The target is an ATPase from Bacillota, and the sequence used here may cover just one of its domains.

Target sequence: MIYKNITFKADPFSYDLEFDDRITLVGGDSGTGKTVLYEMLEDLRLTNEYKAIKLFNYKSDNFSESIEQCRDSFIVVDNADNLINDEIRRFINFEPSNQYMLFLRNCDGLNVSDKSFKVLKFGNNRITLEEEL

The binder is a helical miniprotein of 66 residues, which starts as: QMSLVEQLAEALNAGDVEAARELFDELQEEYEREAARSGDPGRVRRRKYMIKLFQIRLRELERAQQ

The site on the target combines hydrophobic strand residues (F13, Y15, F122 and I127) with a helical stretch where V36 and M40 lie among the acidic E39, E42 and D43. Loops contribute D11 and P12, G31 to G33, and G123 to N125.

All structures and effects on binding described here are computed, not measured in an experiment. Substitutions are always in the binder, and each round is built on and compared with the best design so far.

## Round 1: L53F and R57Q

Both positions lie in binder helix 3, and their original contacts are unknown because the starting design cannot be placed reliably on the target. The variant comes out behind in the prediction and is dropped. Its placement is also uncertain, so contacts offer no explanation.

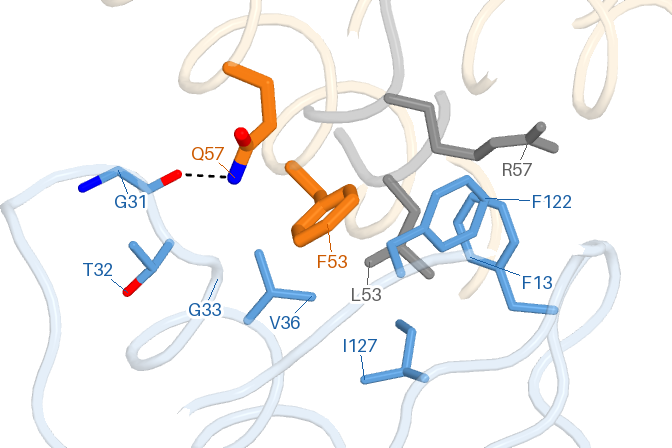
L53F and R57Q near target F13, V36, F122 and I127, with old side chains gray, new ones orange and target residues blue. The close-ups each come from a single predicted structure, whose polar contacts are dashed; some don't hold up in repeat predictions, and the text doesn't count them.

## Round 2: R45D and Y49E

Two helix 3 residues with no established partners become acidic. This pair also comes out behind, still without a dependable pose. Repulsion from the target's acidic helix is a possible cause.

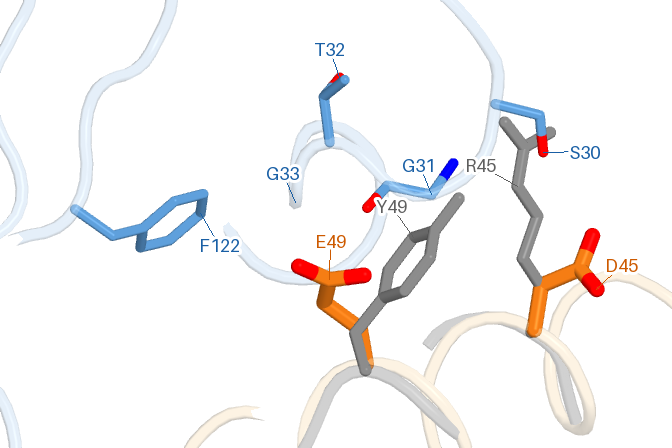
R45D and Y49E near target S30 to G33 and F122, with the old binder laid onto the new pose.

## Round 3: V5N and L53F

V5 in helix 1 becomes polar while L53 again becomes aromatic; neither has known contacts. The prediction puts the variant behind, and the starting design stays. With the pose unresolved, neither substitution can be singled out.

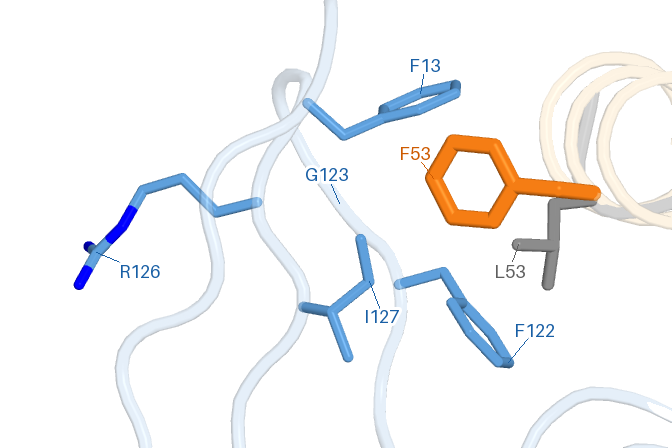
L53F near target F13, F122 and I127, with the old binder laid onto the new pose.

## Round 4: A9M

A small helix 1 alanine, its partners unknown, gives way to methionine. The design comes out far ahead in the prediction, and A9M is carried forward. The binder now takes a well-defined position, with M9 against target P12 and N125. The longer, flexible side chain probably reaches a surface that alanine cannot, helping to anchor helix 1.

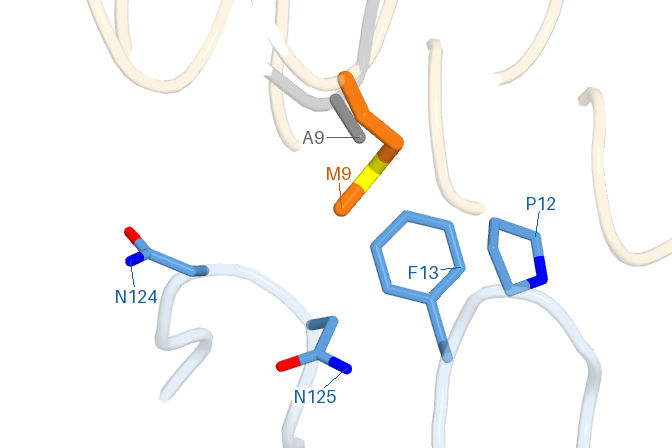
A9M beside target P12, F13, N124 and N125.

## Round 5: F54Y

F54 in helix 3 rests against target P12 and F13, and tyrosine adds only a hydroxyl. The variant falls far behind in the prediction, so F54 stays. The defined pose disappears too, suggesting that this nonpolar contact has no room or hydrogen-bond partner for the hydroxyl.

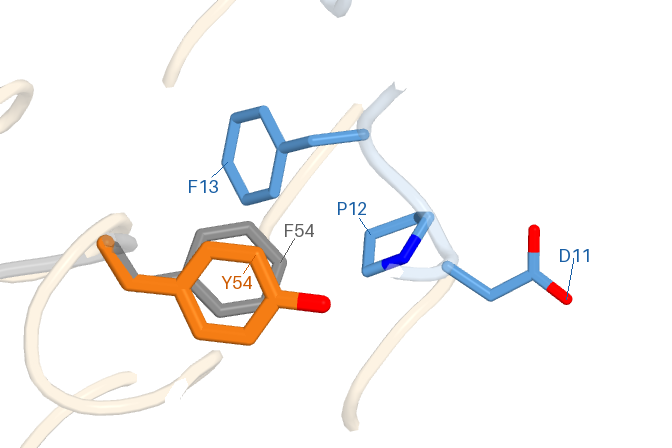
F54Y near target D11, P12 and F13, with the variant laid onto the earlier design's pose.

## Round 6: R45K and Y49L

Binder R45 forms a salt bridge with target D43. Binder Y49 lies against target E39 and M40, and hydrogen-bonds to D43 and the E39 backbone. Together the substitutions come out ahead in the prediction, and both are kept.

K45 pairs with target E42 as well as D43, while L49 gives up the hydrogen bonds and covers target V36, E39 and M40. Binder E60 also gains contact with target F122. Better charge pairing, a better nonpolar fit, or both could account for the gain.

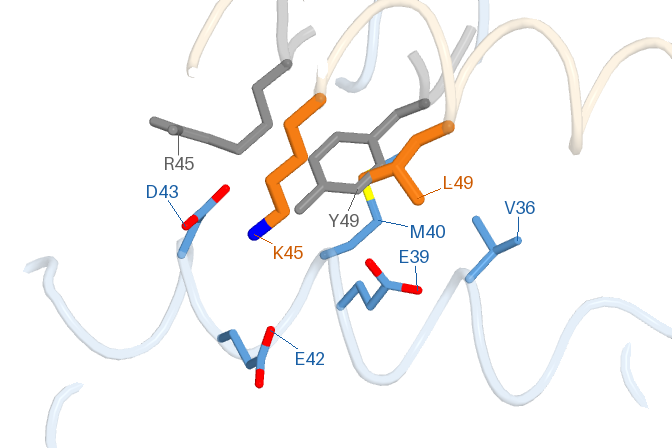
R45K and Y49L against target V36, E39, M40, E42 and D43.

## Round 7: R46I and K48R

Neither R46 nor K48, both in helix 3, touches the target consistently. The variant comes out about level in the prediction and is not adopted. R48 makes a salt bridge with target E39 and I46 grazes target D43, but binder E60 leaves target F122. These changes may cancel, or an exposed salt bridge may simply add little.

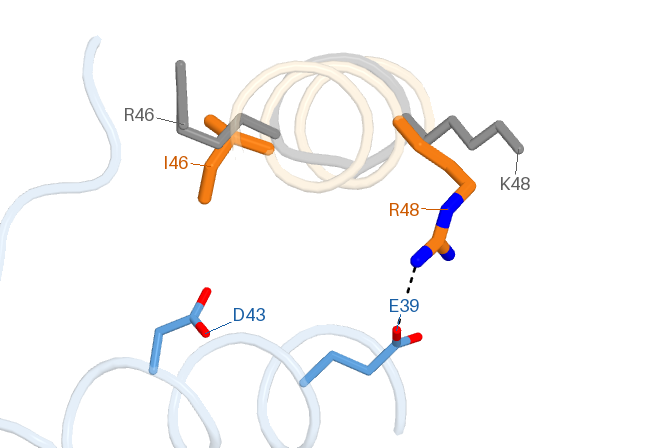
R46I and K48R near target E39 and D43.

## Round 8: L53M

L53 sits within the target's hydrophobic cluster of F13, V36, F122 and I127. Methionine there comes out far behind in the prediction, and leucine stays. M53 keeps those partners and even reaches target Y15, although binder E60 loses target F122. The contacts hardly explain so large a drop; branched leucine may fit better and lose less freedom on burial.

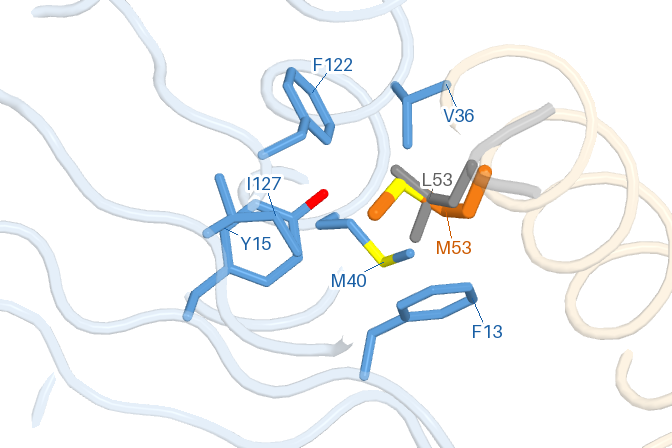
L53M among target F13, Y15, V36, M40, F122 and I127.

## Round 9: F54V and R57L

F54 contacts target P12 and F13, while R57 leans on target F122 and hydrogen-bonds to the backbone of G123 and N124. The prediction leaves the pair roughly even with the best design so far, which is retained.

V54 touches only target F13, and L57 meets target F13 and F122 without hydrogen bonds. Binder M9 and M50 also reach F13, while binder E60 loses F122. Added nonpolar packing may offset the lost polar contacts.

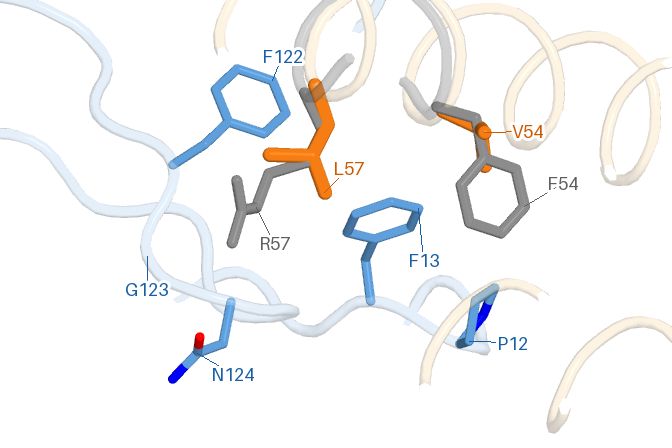
F54V and R57L near target P12, F13 and F122 to N124.

## Round 10: G42R and F54I

G42 in helix 3 has no lasting target contact, and F54 lies against target P12 and F13. This variant comes out ahead in the prediction, and both substitutions carry forward.

I54 contacts target F13, binder M9 shifts from target N125 to F13, and binder N13 hydrogen-bonds to N125. Binder K52 loses a salt bridge with target E39. The smaller isoleucine may let helix 1 settle more favorably. R42 finds no steady partner but could stabilize its helix or complement the site's negative charge, so the credit cannot be assigned.

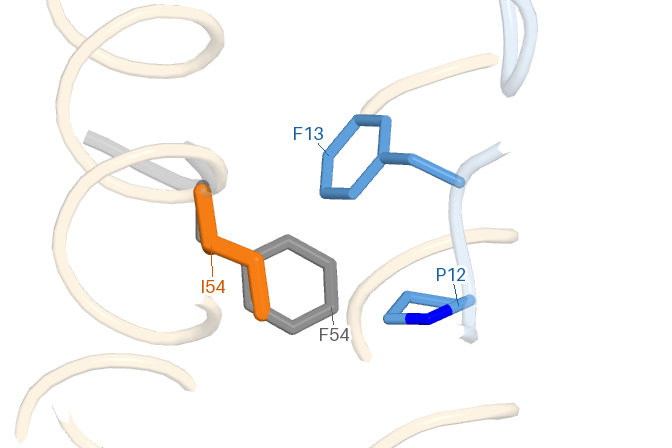
F54I beside target P12 and F13.

## Round 11: V5G

V5 in helix 1 rests on target P12. Removing its side chain puts the design far behind in the prediction, so valine stays. G5 scarcely reaches P12, and binder N13 loses its hydrogen bond to target N125. New contacts from binder M9 to target N125 and binder M50 to target A10 do not compensate. Glycine probably costs both packing and helix stability.

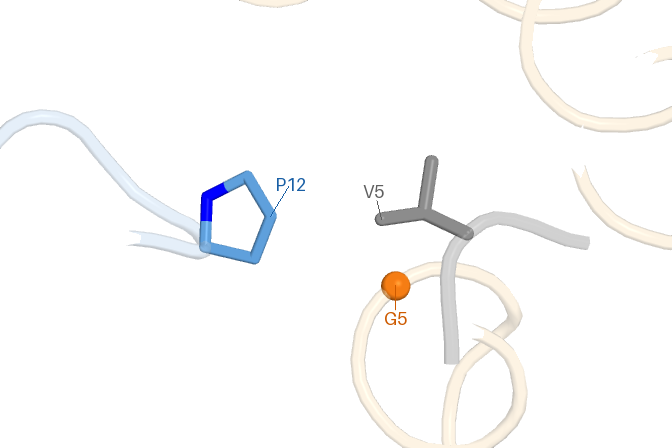
V5G beside target P12.

## Round 12: N13M and I54V

Binder N13, in helix 1, touches target N124 and hydrogen-bonds to N125, while I54 contacts target F13. The pair comes out behind and is discarded. M13 keeps the N124 contact without the hydrogen bond, and V54 still meets F13. The missing bond or the reduced bulk at position 54 could be responsible.

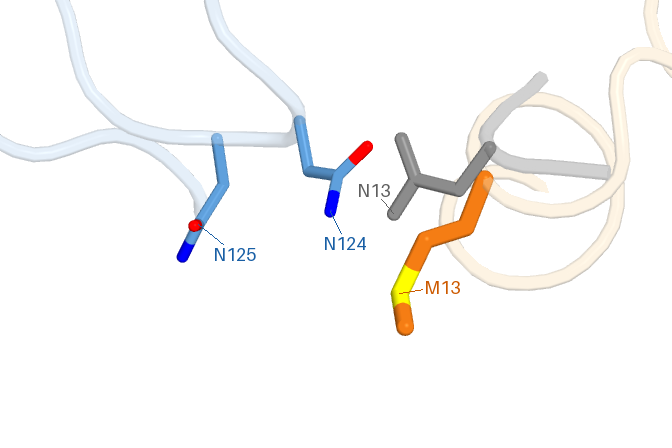
N13M near target N124 and N125.

## Round 13: R46I

R46, which has no consistent target partner, is now replaced alone. The result is behind in the prediction, and arginine stays. I46 only brushes target D43, and binder I56 gains contact with target G31, so the contacts do not explain the loss. Arginine may offer longer-range attraction to the acidic helix, or suit a helix better than beta-branched isoleucine.

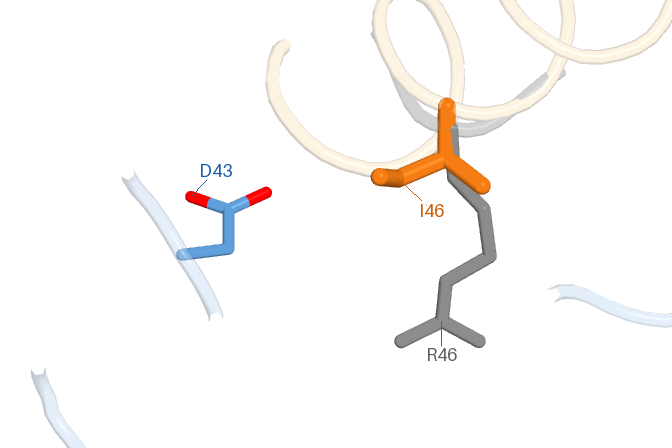
R46I near target D43.

## Round 14: M50S and K52E

In helix 3, M50 touches target P12 and K52 touches target V36. The prediction places the variant behind, and neither substitution is kept. S50 hydrogen-bonds to the backbone of target D11 and E52 still meets V36, but binder K45 and R57 lose backbone hydrogen bonds to target E39 and G123, respectively. Lost nonpolar cover and negative charge near the acidic helix are both plausible costs.

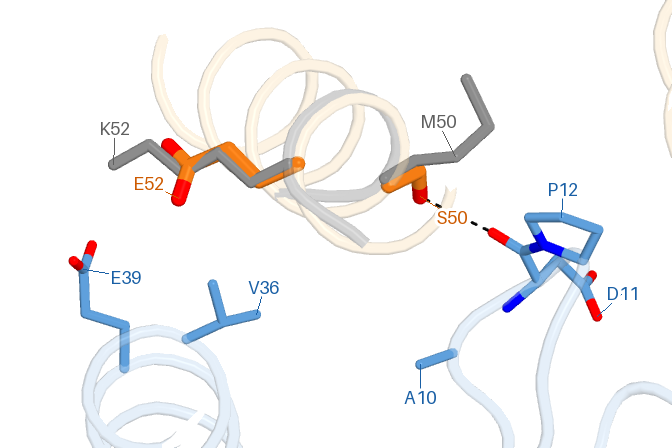
M50S and K52E near target A10 to P12, V36 and E39.

## Round 15: M9L and E60R

M9 spans target P12 and F13, and E60 in helix 3 lies against target F122. The design comes out behind in the prediction and is set aside. R60 keeps F122, but L9 reaches only P12. Binder V5 and N13 lose their contacts, although binder R57 gains some with target N124 and N125. This hints that leucine seats helix 1 less well, though E60R may contribute.

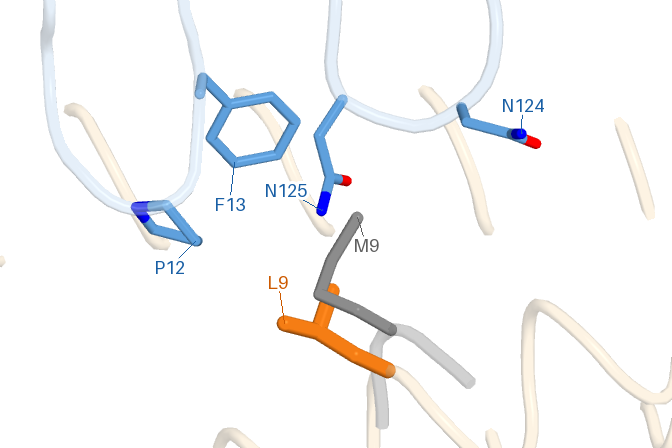
M9L near target P12, F13, N124 and N125.

## Round 16: R46I and R57L

R46 lacks a steady partner, whereas R57 engages target F122 and the backbone of G123 and N124. Replacing both leaves the design far behind in the prediction, and both arginines stay. I46 skims target M40 and D43, and L57 contacts target F13 and F122 but cannot hydrogen-bond to the loop. Losing those bonds probably adds to the cost of R46I, as may the further drop in positive charge.

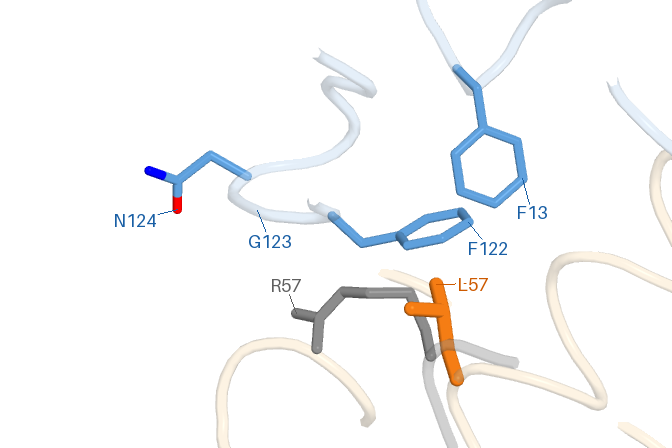
R57L near target F13, F122, G123 and N124.

## Round 17: R57L

Here only R57 changes, isolating the side chain that lies along target F122 and bonds to the adjoining loop. Leucine comes out behind and is not retained. It makes only glancing contact with target F13, F122 and N124, suggesting that arginine's reach and hydrogen bonds matter. The level result in round 9 came with valine at binder position 54 and glycine at 42, so the cost may depend on context.

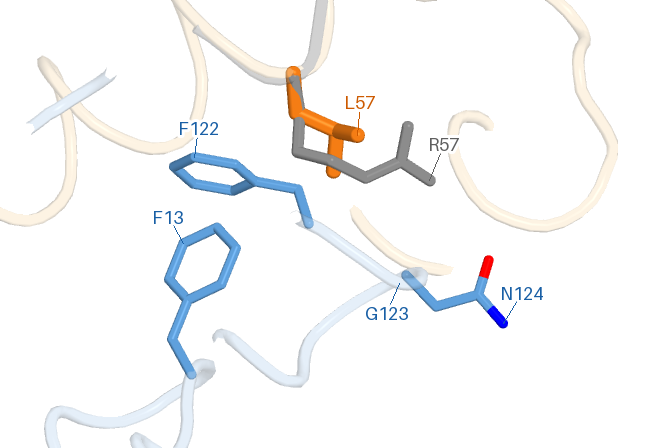
R57L beside target F13 and F122 to N124.

## Round 18: E6T and R57L

E6 in helix 1, which has no regular target contact, changes along with the loop-binding R57. Again the variant is behind in the prediction and is dropped. T6 finds no partner, and L57 sits against target F13 and F122. That packing apparently fails to replace the backbone hydrogen bonds, though threonine's own effect is not isolated.

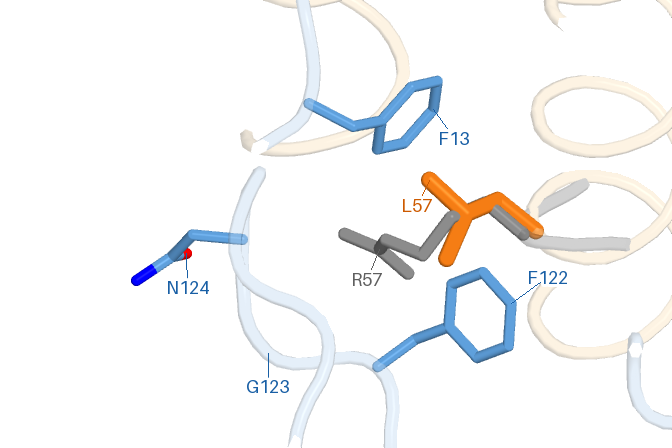
R57L with target F13, F122, G123 and N124.

## Round 19: R46I and E60R

R46 makes no persistent contact, and E60 rests against target F122. The combination comes out far behind in the prediction and is rejected. I46 and R60 only graze target D43 and F122, respectively, while binder N13 and R57 lose hydrogen bonds to target N125 and G123. Since R46I alone costs less, E60R probably adds to the damage by disturbing the contacts along this loop.

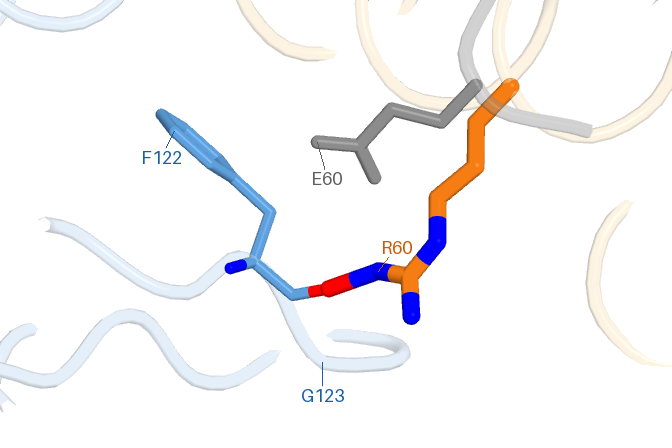
E60R near target F122 and G123.

## The resulting design

The best design overall comes from round 10 and carries A9M, G42R, R45K, Y49L and F54I. It comes out far ahead of the start in the prediction, with a confidently modelled interface.

Final sequence: QMSLVEQLMEALNAGDVEAARELFDELQEEYEREAARSGDPRRVKRRKLMIKLIQIRLRELERAQQ

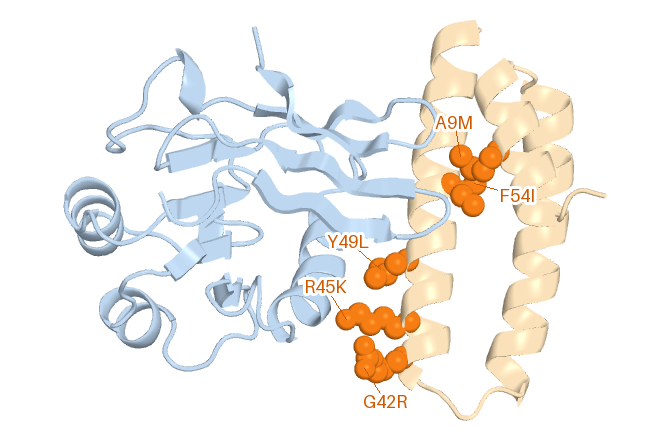
The whole final complex, with the target pale blue, the binder pale orange and side chains that differ from the start shown as orange spheres.

## What this target wants from a binder

The predictions favor a closely fitted aliphatic center on binder helix 3. L53 sits among target F13, Y15, V36, F122 and I127, flanked by binder L49, M50, I54 and I56. From helix 1, they favor V5 against target P12 and a long, flexible M9 across target P12 and F13.

Around this center, the favored side chains are polar. Binder K45 pairs with target E42 and D43, while binder N13 and R57 hydrogen-bond to the target's G123 to N125 loop. Binder K52 and E60 lean on target V36 and F122, respectively, and arginine is preferred to isoleucine at binder position 46 despite lacking a steady contact.

The clearest substitutions to avoid are V5G, L53M and F54Y, each of which alone carries a large predicted penalty, followed by R46I and R57L. Acidic residues facing the target's acidic helix also look unfavorable, although that evidence comes only from paired substitutions.